Nanobody design against a Patescibacteria polymerase beta domain protein

Target, the polymerase beta domain protein region protein from the Patescibacteria group: MVNDRQQILNLITSNKQAFSKFGASKIGLFGSFVRGEQTAESDVDLLVEFKPGLKNYRNLLGTAELAEGLVGRKVEIVTTESISPFIAPYIEKEVEYVQIA

Starting nanobody (numbered sequentially along the chain): QVQLQESGGGLVQAGGSLRLSCAASGRTSGIYAMGWFRKAPGKEREFVAAIFLNSGSAYYADSVKGRFAFSRDNAKNTVYLQMNSLKPEDTAVYYCVAFIYLPPADGTIEEEEYWGQGTQVTVSS

Structure prediction before any mutation:
């Protein structure tokens, strides 16, 4: 189970090929982990961009299951195309991206 | 399909406090975030605050940061916005909003937002 943002970023970076097979092009960490506000109970917030035509439920679920298996915590996934335009600017101020493909 | 019931608005003196409530009912399983927007006369609707329901990550507009705080009761599908140190500039109709992923009809992801009817907050000087 991960305890800080760098562990999450390292696990994503070390597993780019597996995320790419689900169609992810980049993955961003946001929320409590990126702010250093996480607790032992915190879920992990990920903002995922999918390649054109590959945003679908199977790929979203596969990405979430892979990420949860790597980090040992529940993962909340929101997509870059689907995040509310009212919330997105606040996330973009803090998000840390890993390029996948 | 999702119903939002706001409560907790009212009239308060500057420097006072109110707690807004928003309860979600109906098809709530796809809600990933809930938040508050406000509309004052002569102004556009503006973002106040939002919380991601599973992680608890909260975001606040700069004008309310440090004065407003979320809490939630997951057993009741309810979020609360504690509003302290209220100013006349906070006077507005406050709308609860829920951000939802809908079940896919063809394997694609559909996203929607549902808005409450609003609750009036009036801060007198």
């Amino acid at each position: 189970m991960v305890n800080d943002r760098q562990q999450i970023l390292n696990l994503i970076t070390s597993n780019k090929q597996a995320f790419s097979k689900f169609g992810a092009s980049k993955i961003g960490l946001f929320g409590s982990f990126v702010r250093g506000e996480q607790t032992a109970e915190s879920d992990v917030d990920l903002l995922v961009e999918f390649k054109p035509g590959l945003k679908n439920y199977r790929n979203l679920l596969g990405t979430a299951e892979l990420a949860e298996g790597l980090v040992g915590r529940k993962v909340e996934i929101v997509t870059t195309e689907s995040i509310s335009p009212f919330i997105a600017p606040y996330i973009e101020k803090e998000v840390e991206y890993v390029q996948i493909a | 399909q999702v119903q939002l019931q706001e409560s907790g608005g009212g009239l308060v003196q500057a420097g006072g406090s109110l707690r807004l409530s928003c309860a979600a009912s109906g098809r709530t399983s796809g809600i990933y975030a809930m938040g508050w927007f406000r509309k004052a006369p002569g102004k556009e609707r503006e973002f106040v605050a939002a919380i991601f329901l599973n992680s608890g990550s909260a975001y606040y507009a700069d004008s309310v940061k440090g004065r407003f705080a979320f809490s939630r009761d997951n057993a009741k599908n309810t979020v609360y916005l504690q509003m302290n140190s209220l100013k006349p500039e906070d006077t507005a109709v406050y709308y609860c909003v829920a951000f939802i992923y809908l079940p896919p009809a063809d394997g694609t992801i559909e996203e929607e937002e549902y808005w409450g009817q609003g609750t009036q907050v009036t801060v007198s000087s």

All structures and binding outcomes here are computer predictions rather than measurements.

1. Asn54Lys + Ala58Ser + Pro103Val alters the starting binder. In CDR2, Asn54 hydrogen-bonds to target Glu76 and Ala58 grazes target Arg35, while Pro103 in CDR3 has no steady partner. The mutant is a better predicted binder and becomes the template for further substitutions. Lys54 lies against Glu76, the backbone of binder Ser55 now bonds to that glutamate, and Val103 meets target Tyr57. The added hydrophobic contact and a positive charge beside an acidic patch may outweigh the contacts binder Tyr101 loses with target Val78 and Thr79.

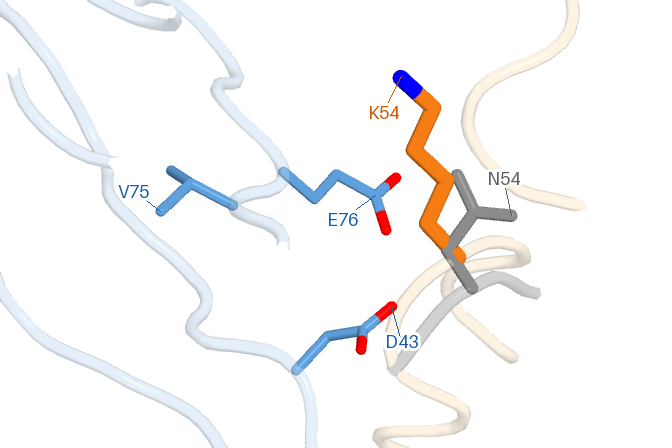
Asn54Lys beside target Asp43, Val75 and Glu76, with the old side chain gray, the new one orange and target residues blue. Dashes in these pictures mark polar contacts in a single prediction; some don't hold up in repeat predictions, and the text doesn't count them.

2. Ala33Leu + Ser57Thr + Ile109Leu spans all three binder loops. Ala33 makes no lasting contact, Ser57 hydrogen-bonds to the target's Asp45 and Ser32 backbone, and Ile109 rests against target Lys55, Asn56, Tyr57 and Leu60. The modelled interaction gets stronger, and this becomes the template. Leu33 reaches target Ile87, Thr57 keeps the Asp45 bond and leans on target Gly31, and Leu109 loses only Tyr57. Binder Lys54 also gains a salt bridge to target Glu68. Threonine plausibly suits its site by adding a methyl while keeping a hydroxyl, though its contribution is not isolated.

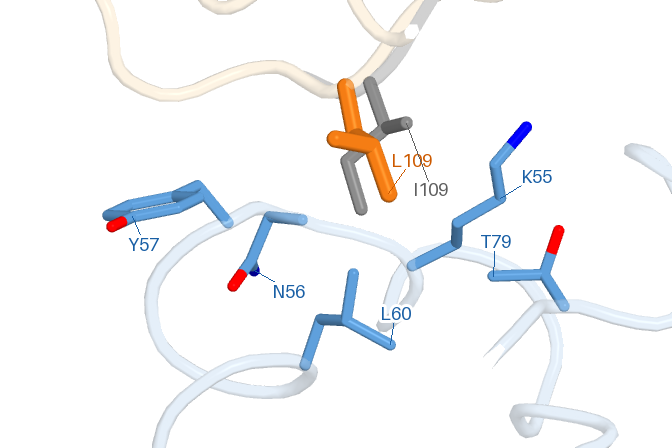
Ile109Leu among target Lys55, Asn56, Tyr57 and Leu60.

3. Phe52Trp + Thr57Ser + Glu111Thr enlarges the CDR2 ring that sits among target Phe30, Glu76, Val78, Ile83 and Ile91. Binder Thr57 touches target Gly31 and Asp45, while Glu111 salt-bridges to target Lys55 and contacts Thr79 and Ser82. This mutant comes out far behind in the prediction. Trp52 keeps the hydrophobic partners but loses Glu76, Ser57 leaves Gly31, and Thr111 retains only Ser82. An oversized ring and the missing salt bridge are both plausible causes.

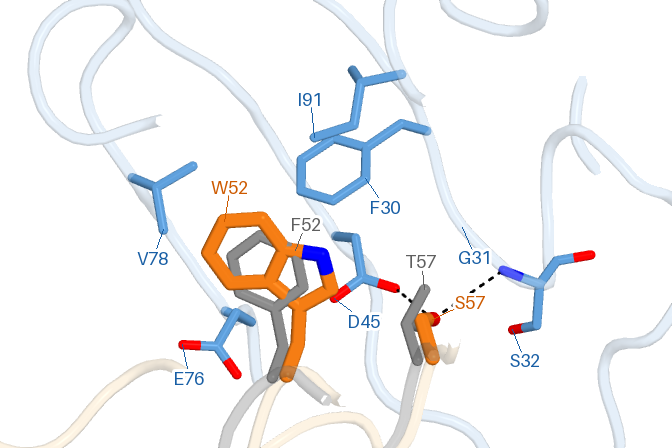
Phe52Trp + Thr57Ser with target Phe30, Gly31, Asp45 and Val78.

4. Phe52Met + Ser58Tyr + Tyr59Leu stays within CDR2. Phe52 fills its hydrophobic pocket, the Ser58 backbone bonds to target Arg35, and Tyr59 lies against target Arg35, Tyr90, Ile91 and Glu94, hydrogen-bonding to the last. The result is a much poorer predicted binder. Met52 misses target Ile83 and Ile91, Leu59 touches only Ile91, and binder Lys54 loses its salt bridge, although Tyr58 keeps the backbone bond. Aliphatic side chains apparently cannot cover the surface that the two rings did.

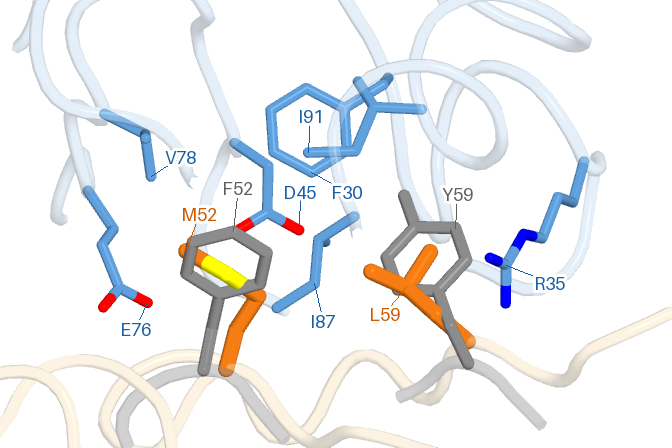
Phe52Met + Tyr59Leu with target Phe30, Arg35, Val78 and Ile91.

5. Tyr32Ser + Phe52Tyr + Ser58Met removes a CDR1 ring that contacts and hydrogen-bonds to target Ser82, adds a hydroxyl in the Phe52 pocket, and changes the residue bonded to target Arg35. The modelled interaction gets weaker. Binder Ser32 only brushes target Glu76, Tyr52 loses target Ile83, and Met58 preserves the backbone bond. Lost CDR1 packing or a polar group in a greasy pocket could be responsible.

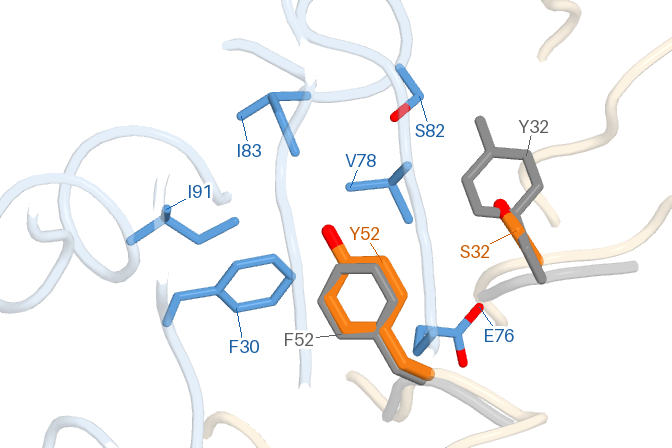
Tyr32Ser + Phe52Tyr with target Phe30, Val78, Ser82 and Ile83.

6. Phe52Arg + Ser55Tyr + Leu109Phe changes the binder's pocket residue along with Ser55, which hydrogen-bonds to target Asp45 and Glu76, and Leu109, which touches target Lys55, Asn56 and Leu60. Predicted binding is far weaker. No reliable pose emerges, so the new contacts are unknown. Burying a charge among hydrophobic residues would be costly, and tyrosine may not fit where serine did.

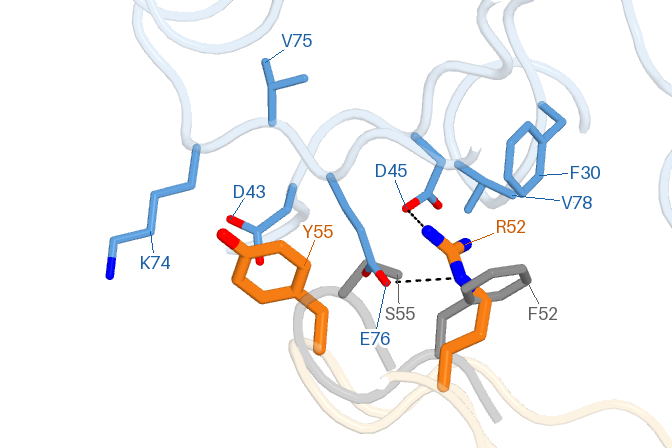
Phe52Arg + Ser55Tyr with target Phe30, Asp45, Glu76 and Val78.

7. Tyr32Phe + Met34Val + Glu111Asp trims three binder side chains. Tyr32 contacts target Ser82 and bonds to its backbone, Met34 has no steady target partner, and Glu111 engages target Lys55, Thr79 and Ser82. The mutant comes out ahead in the prediction and is the new template. Phe32 gives up the hydrogen bond but covers target Val78 as well as Ser82. Asp111 loses Thr79 and keeps the salt bridge. Binder Thr57 and Tyr101 gain contacts with target Phe30 and Val78 respectively, so better nonpolar packing may explain the gain, even though binder Leu33 leaves target Ile87.

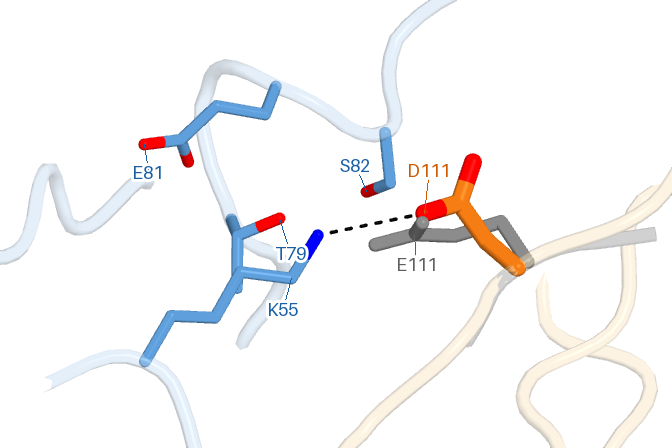
Glu111Asp beside target Lys55, Thr79, Glu81 and Ser82.

8. Phe52Ala + Ser55His + Leu109Glu replaces the binder's pocket ring, the serine bonded to target Asp45 and Glu76, and the leucine against target Lys55, Asn56, Tyr57 and Leu60. The modelled interaction gets much weaker, and the nanobody cannot be placed with confidence. Alanine would probably leave a cavity, histidine may crowd the serine's site, and glutamate seems a poor match for Leu60.

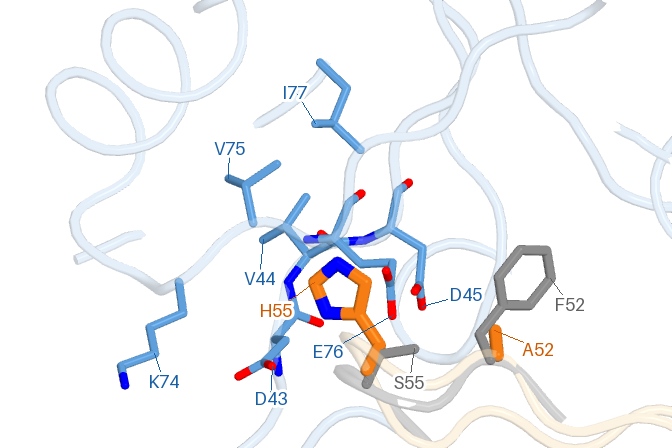
Phe52Ala + Ser55His laid onto the template's pose, with target Asp43, Asp45 and Glu76.

9. Phe99Asn + Tyr101Ser + Thr108Asp makes CDR3 more polar. Phe99 rests on target Ser84 and Ile87, Tyr101 covers target Val78 and Ser82 and hydrogen-bonds to Ser82 and the Thr79 backbone, and Thr108 skims target Asn56 and Tyr57. This is a poorer predicted binder. All three new residues make only glancing contact. Since Thr108 touched little to begin with, the loss of the two rings is the likelier cause.

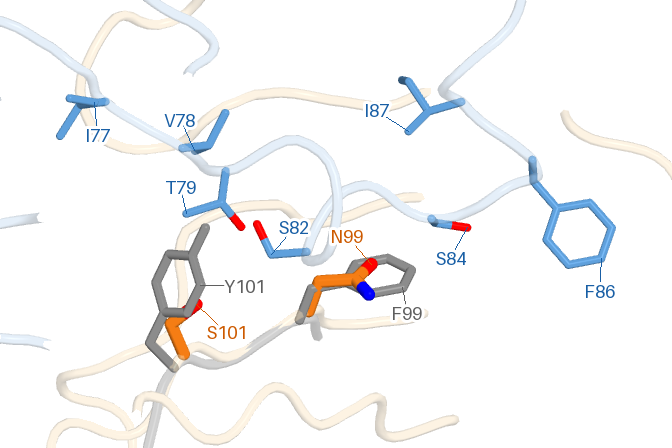
Phe99Asn + Tyr101Ser with target Val78, Thr79, Ser82, Ser84 and Ile87.

10. Phe52Thr + Leu53Asp + Phe99Trp alters the binder's pocket residue, a neighbor that grazes target Glu76, and the ring on target Ser84 and Ile87. In the prediction it falls far behind the template. Thr52 hardly reaches the pocket, and Asp53 gains a backbone bond to Glu76 but puts two negative charges close together. Trp99 keeps both partners, which points toward the vacated pocket and charge repulsion as the likely costs.

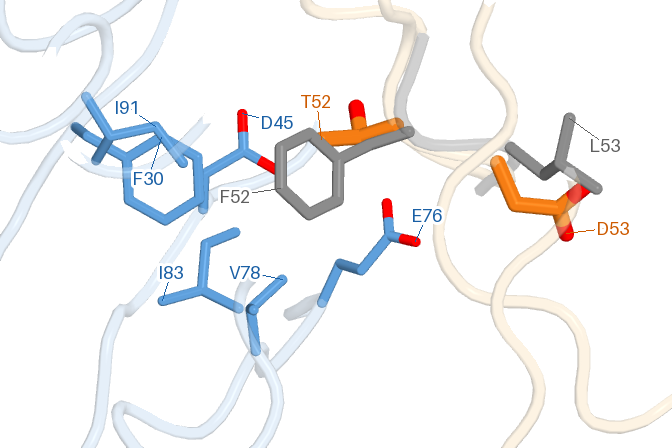
Phe52Thr + Leu53Asp with target Phe30, Asp45, Glu76 and Val78.

11. Tyr59Pro + Tyr101Phe + Asp111Arg affects three polar links: Tyr59 to target Glu94, Tyr101 to target Thr79 and Ser82, and Asp111 to target Lys55. The modelled interaction weakens. Pro59 touches only target Ile91, Phe101 keeps its packing without the hydrogen bonds, and Arg111 trades the salt bridge for a bond to the Ser82 backbone. A new salt bridge from binder Asp62 to target Lys93 apparently fails to compensate.

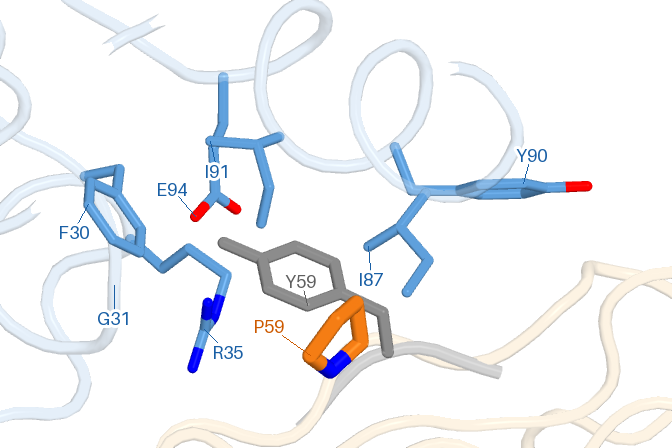
Tyr59Pro beside target Tyr90, Ile91 and Glu94.

12. Lys54Arg + Phe99Tyr + Thr108Met enlarges three binder residues. Lys54 salt-bridges to target Glu68 and bonds to target Val75 and Glu76, Phe99 lies on target Ser84 and Ile87, and Thr108 brushes target Asn56 and Tyr57. Predicted binding is about level, so the template stays. Arg54 and Tyr99 reproduce the old contacts, with Arg54 also nearing the like charge of target Lys74, and Met108 finds no steady partner. Preserving the charge and the ring probably explains the tolerance.

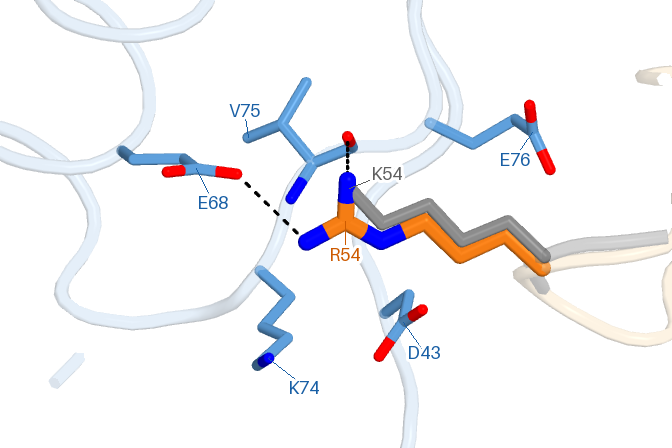
Lys54Arg with target Glu68, Lys74, Val75 and Glu76.

13. Ala50Asp + Tyr101Trp + Asp111Phe changes the alanine against target Ile87, the tyrosine along target Val78, Thr79 and Ser82, and the acid paired with target Lys55. The mutant is a far poorer predicted binder, with no dependable pose to inspect. Asp50 would press a charge against a hydrophobic side chain, Trp101 lacks tyrosine's hydroxyl, and Phe111 cannot form a salt bridge. Any of these could contribute.

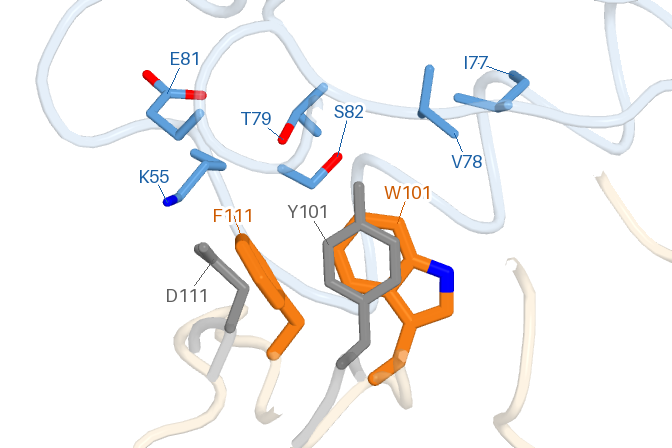
Tyr101Trp + Asp111Phe with target Lys55, Val78, Thr79 and Ser82.

14. Phe32Gly + Ser55Ile + Ser58Asn replaces the ring on target Val78 and Ser82, the serine bonded to target Asp45 and Glu76, and the serine whose backbone meets target Arg35. It comes out far behind in the prediction, and its placement is uncertain. Binder Phe52 is intact, so that ring alone appears insufficient. Glycine removes CDR1 packing, and isoleucine would offer Asp45 a nonpolar branch in place of a hydroxyl.

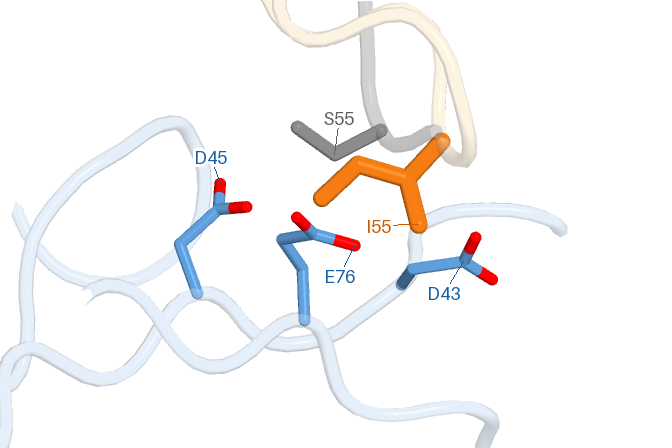
Ser55Ile beside target Asp43, Asp45 and Glu76.

15. Phe32Trp + Tyr59Phe + Tyr101Asp varies three binder aromatics. Phe32 and Tyr101 share target Val78 and Ser82, Tyr101 also bonds to target Thr79, and Tyr59 lies along target Tyr90, Ile91 and Glu94. The modelled interaction gets weaker. Trp32 adds target Ile83, and Phe59 adds target Phe30 but loses the Glu94 hydrogen bond, while Asp101 scarcely reaches Ser82. The extra packing seems not to repay the lost ring and hydrogen bonds.

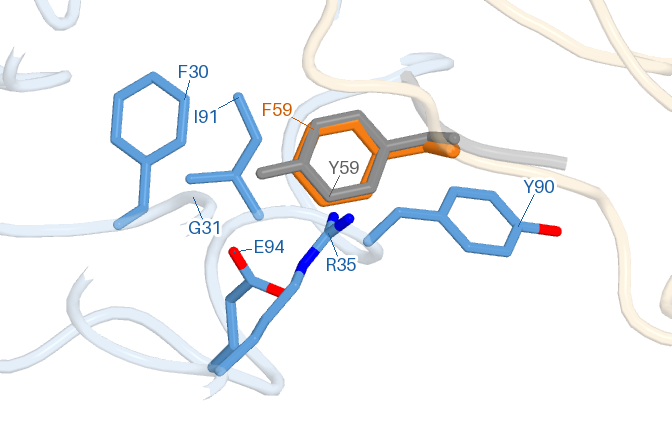
Tyr59Phe with target Phe30, Tyr90, Ile91 and Glu94.

16. Phe32Arg + Phe52Asp + Tyr59Pro exchanges the binder rings that sit on target Val78 and Ser82, in the pocket by target Phe30, and along the target helix at Tyr90. This is a much poorer predicted binder, and it yields no trustworthy pose. Removing three rings while bringing charges to a largely hydrophobic surface is the probable reason.

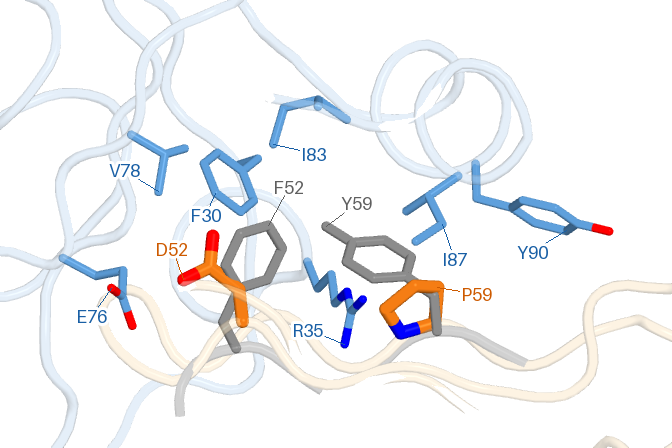
Phe52Asp + Tyr59Pro laid onto the template's pose, with target Phe30, Val78, Ile83 and Tyr90.

The best design is mutant 7, a far better predicted binder than the start, with a confidently modelled interface. It carries Tyr32Phe + Ala33Leu + Met34Val + Asn54Lys + Ser57Thr + Ala58Ser + Pro103Val + Ile109Leu + Glu111Asp.

Final sequence: QVQLQESGGGLVQAGGSLRLSCAASGRTSGIFLVGWFRKAPGKEREFVAAIFLKSGTSYYADSVKGRFAFSRDNAKNTVYLQMNSLKPEDTAVYYCVAFIYLVPADGTLEDEEYWGQGTQVTVSS

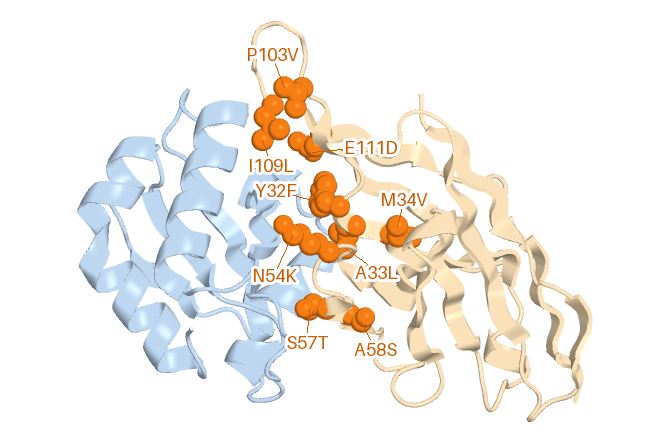
The final complex, with the target pale blue, the binder pale orange and side chains that differ from the start as orange spheres.

Because substitutions came in threes, preferences at single positions are inferences. The predictions most consistently favor binder Phe52 in the pocket of target Phe30, Val78, Ile83 and Ile91: every mutant replacing it falls behind, even with another aromatic. Around it they favor Phe32 on target Val78, Phe or Tyr at 99 on target Ile87, and tyrosines at 59 and 101, which both pack and hydrogen-bond. Nonpolar Val103 and Leu109 suit the patch at target Tyr57 and Leu60.

At the polar edges, the predictions favor Lys or Arg at binder position 54 facing target Glu68, small hydroxyl side chains at 55 and 57 for target Asp45, and an acid at 111 for target Lys55. Binder position 58 bonds through its backbone, and 34 and 108 add little contact. The predictions disfavor charges at binder positions 50 and 52, an acid at 53, bulk at 55, and small or polar replacements for the interface rings.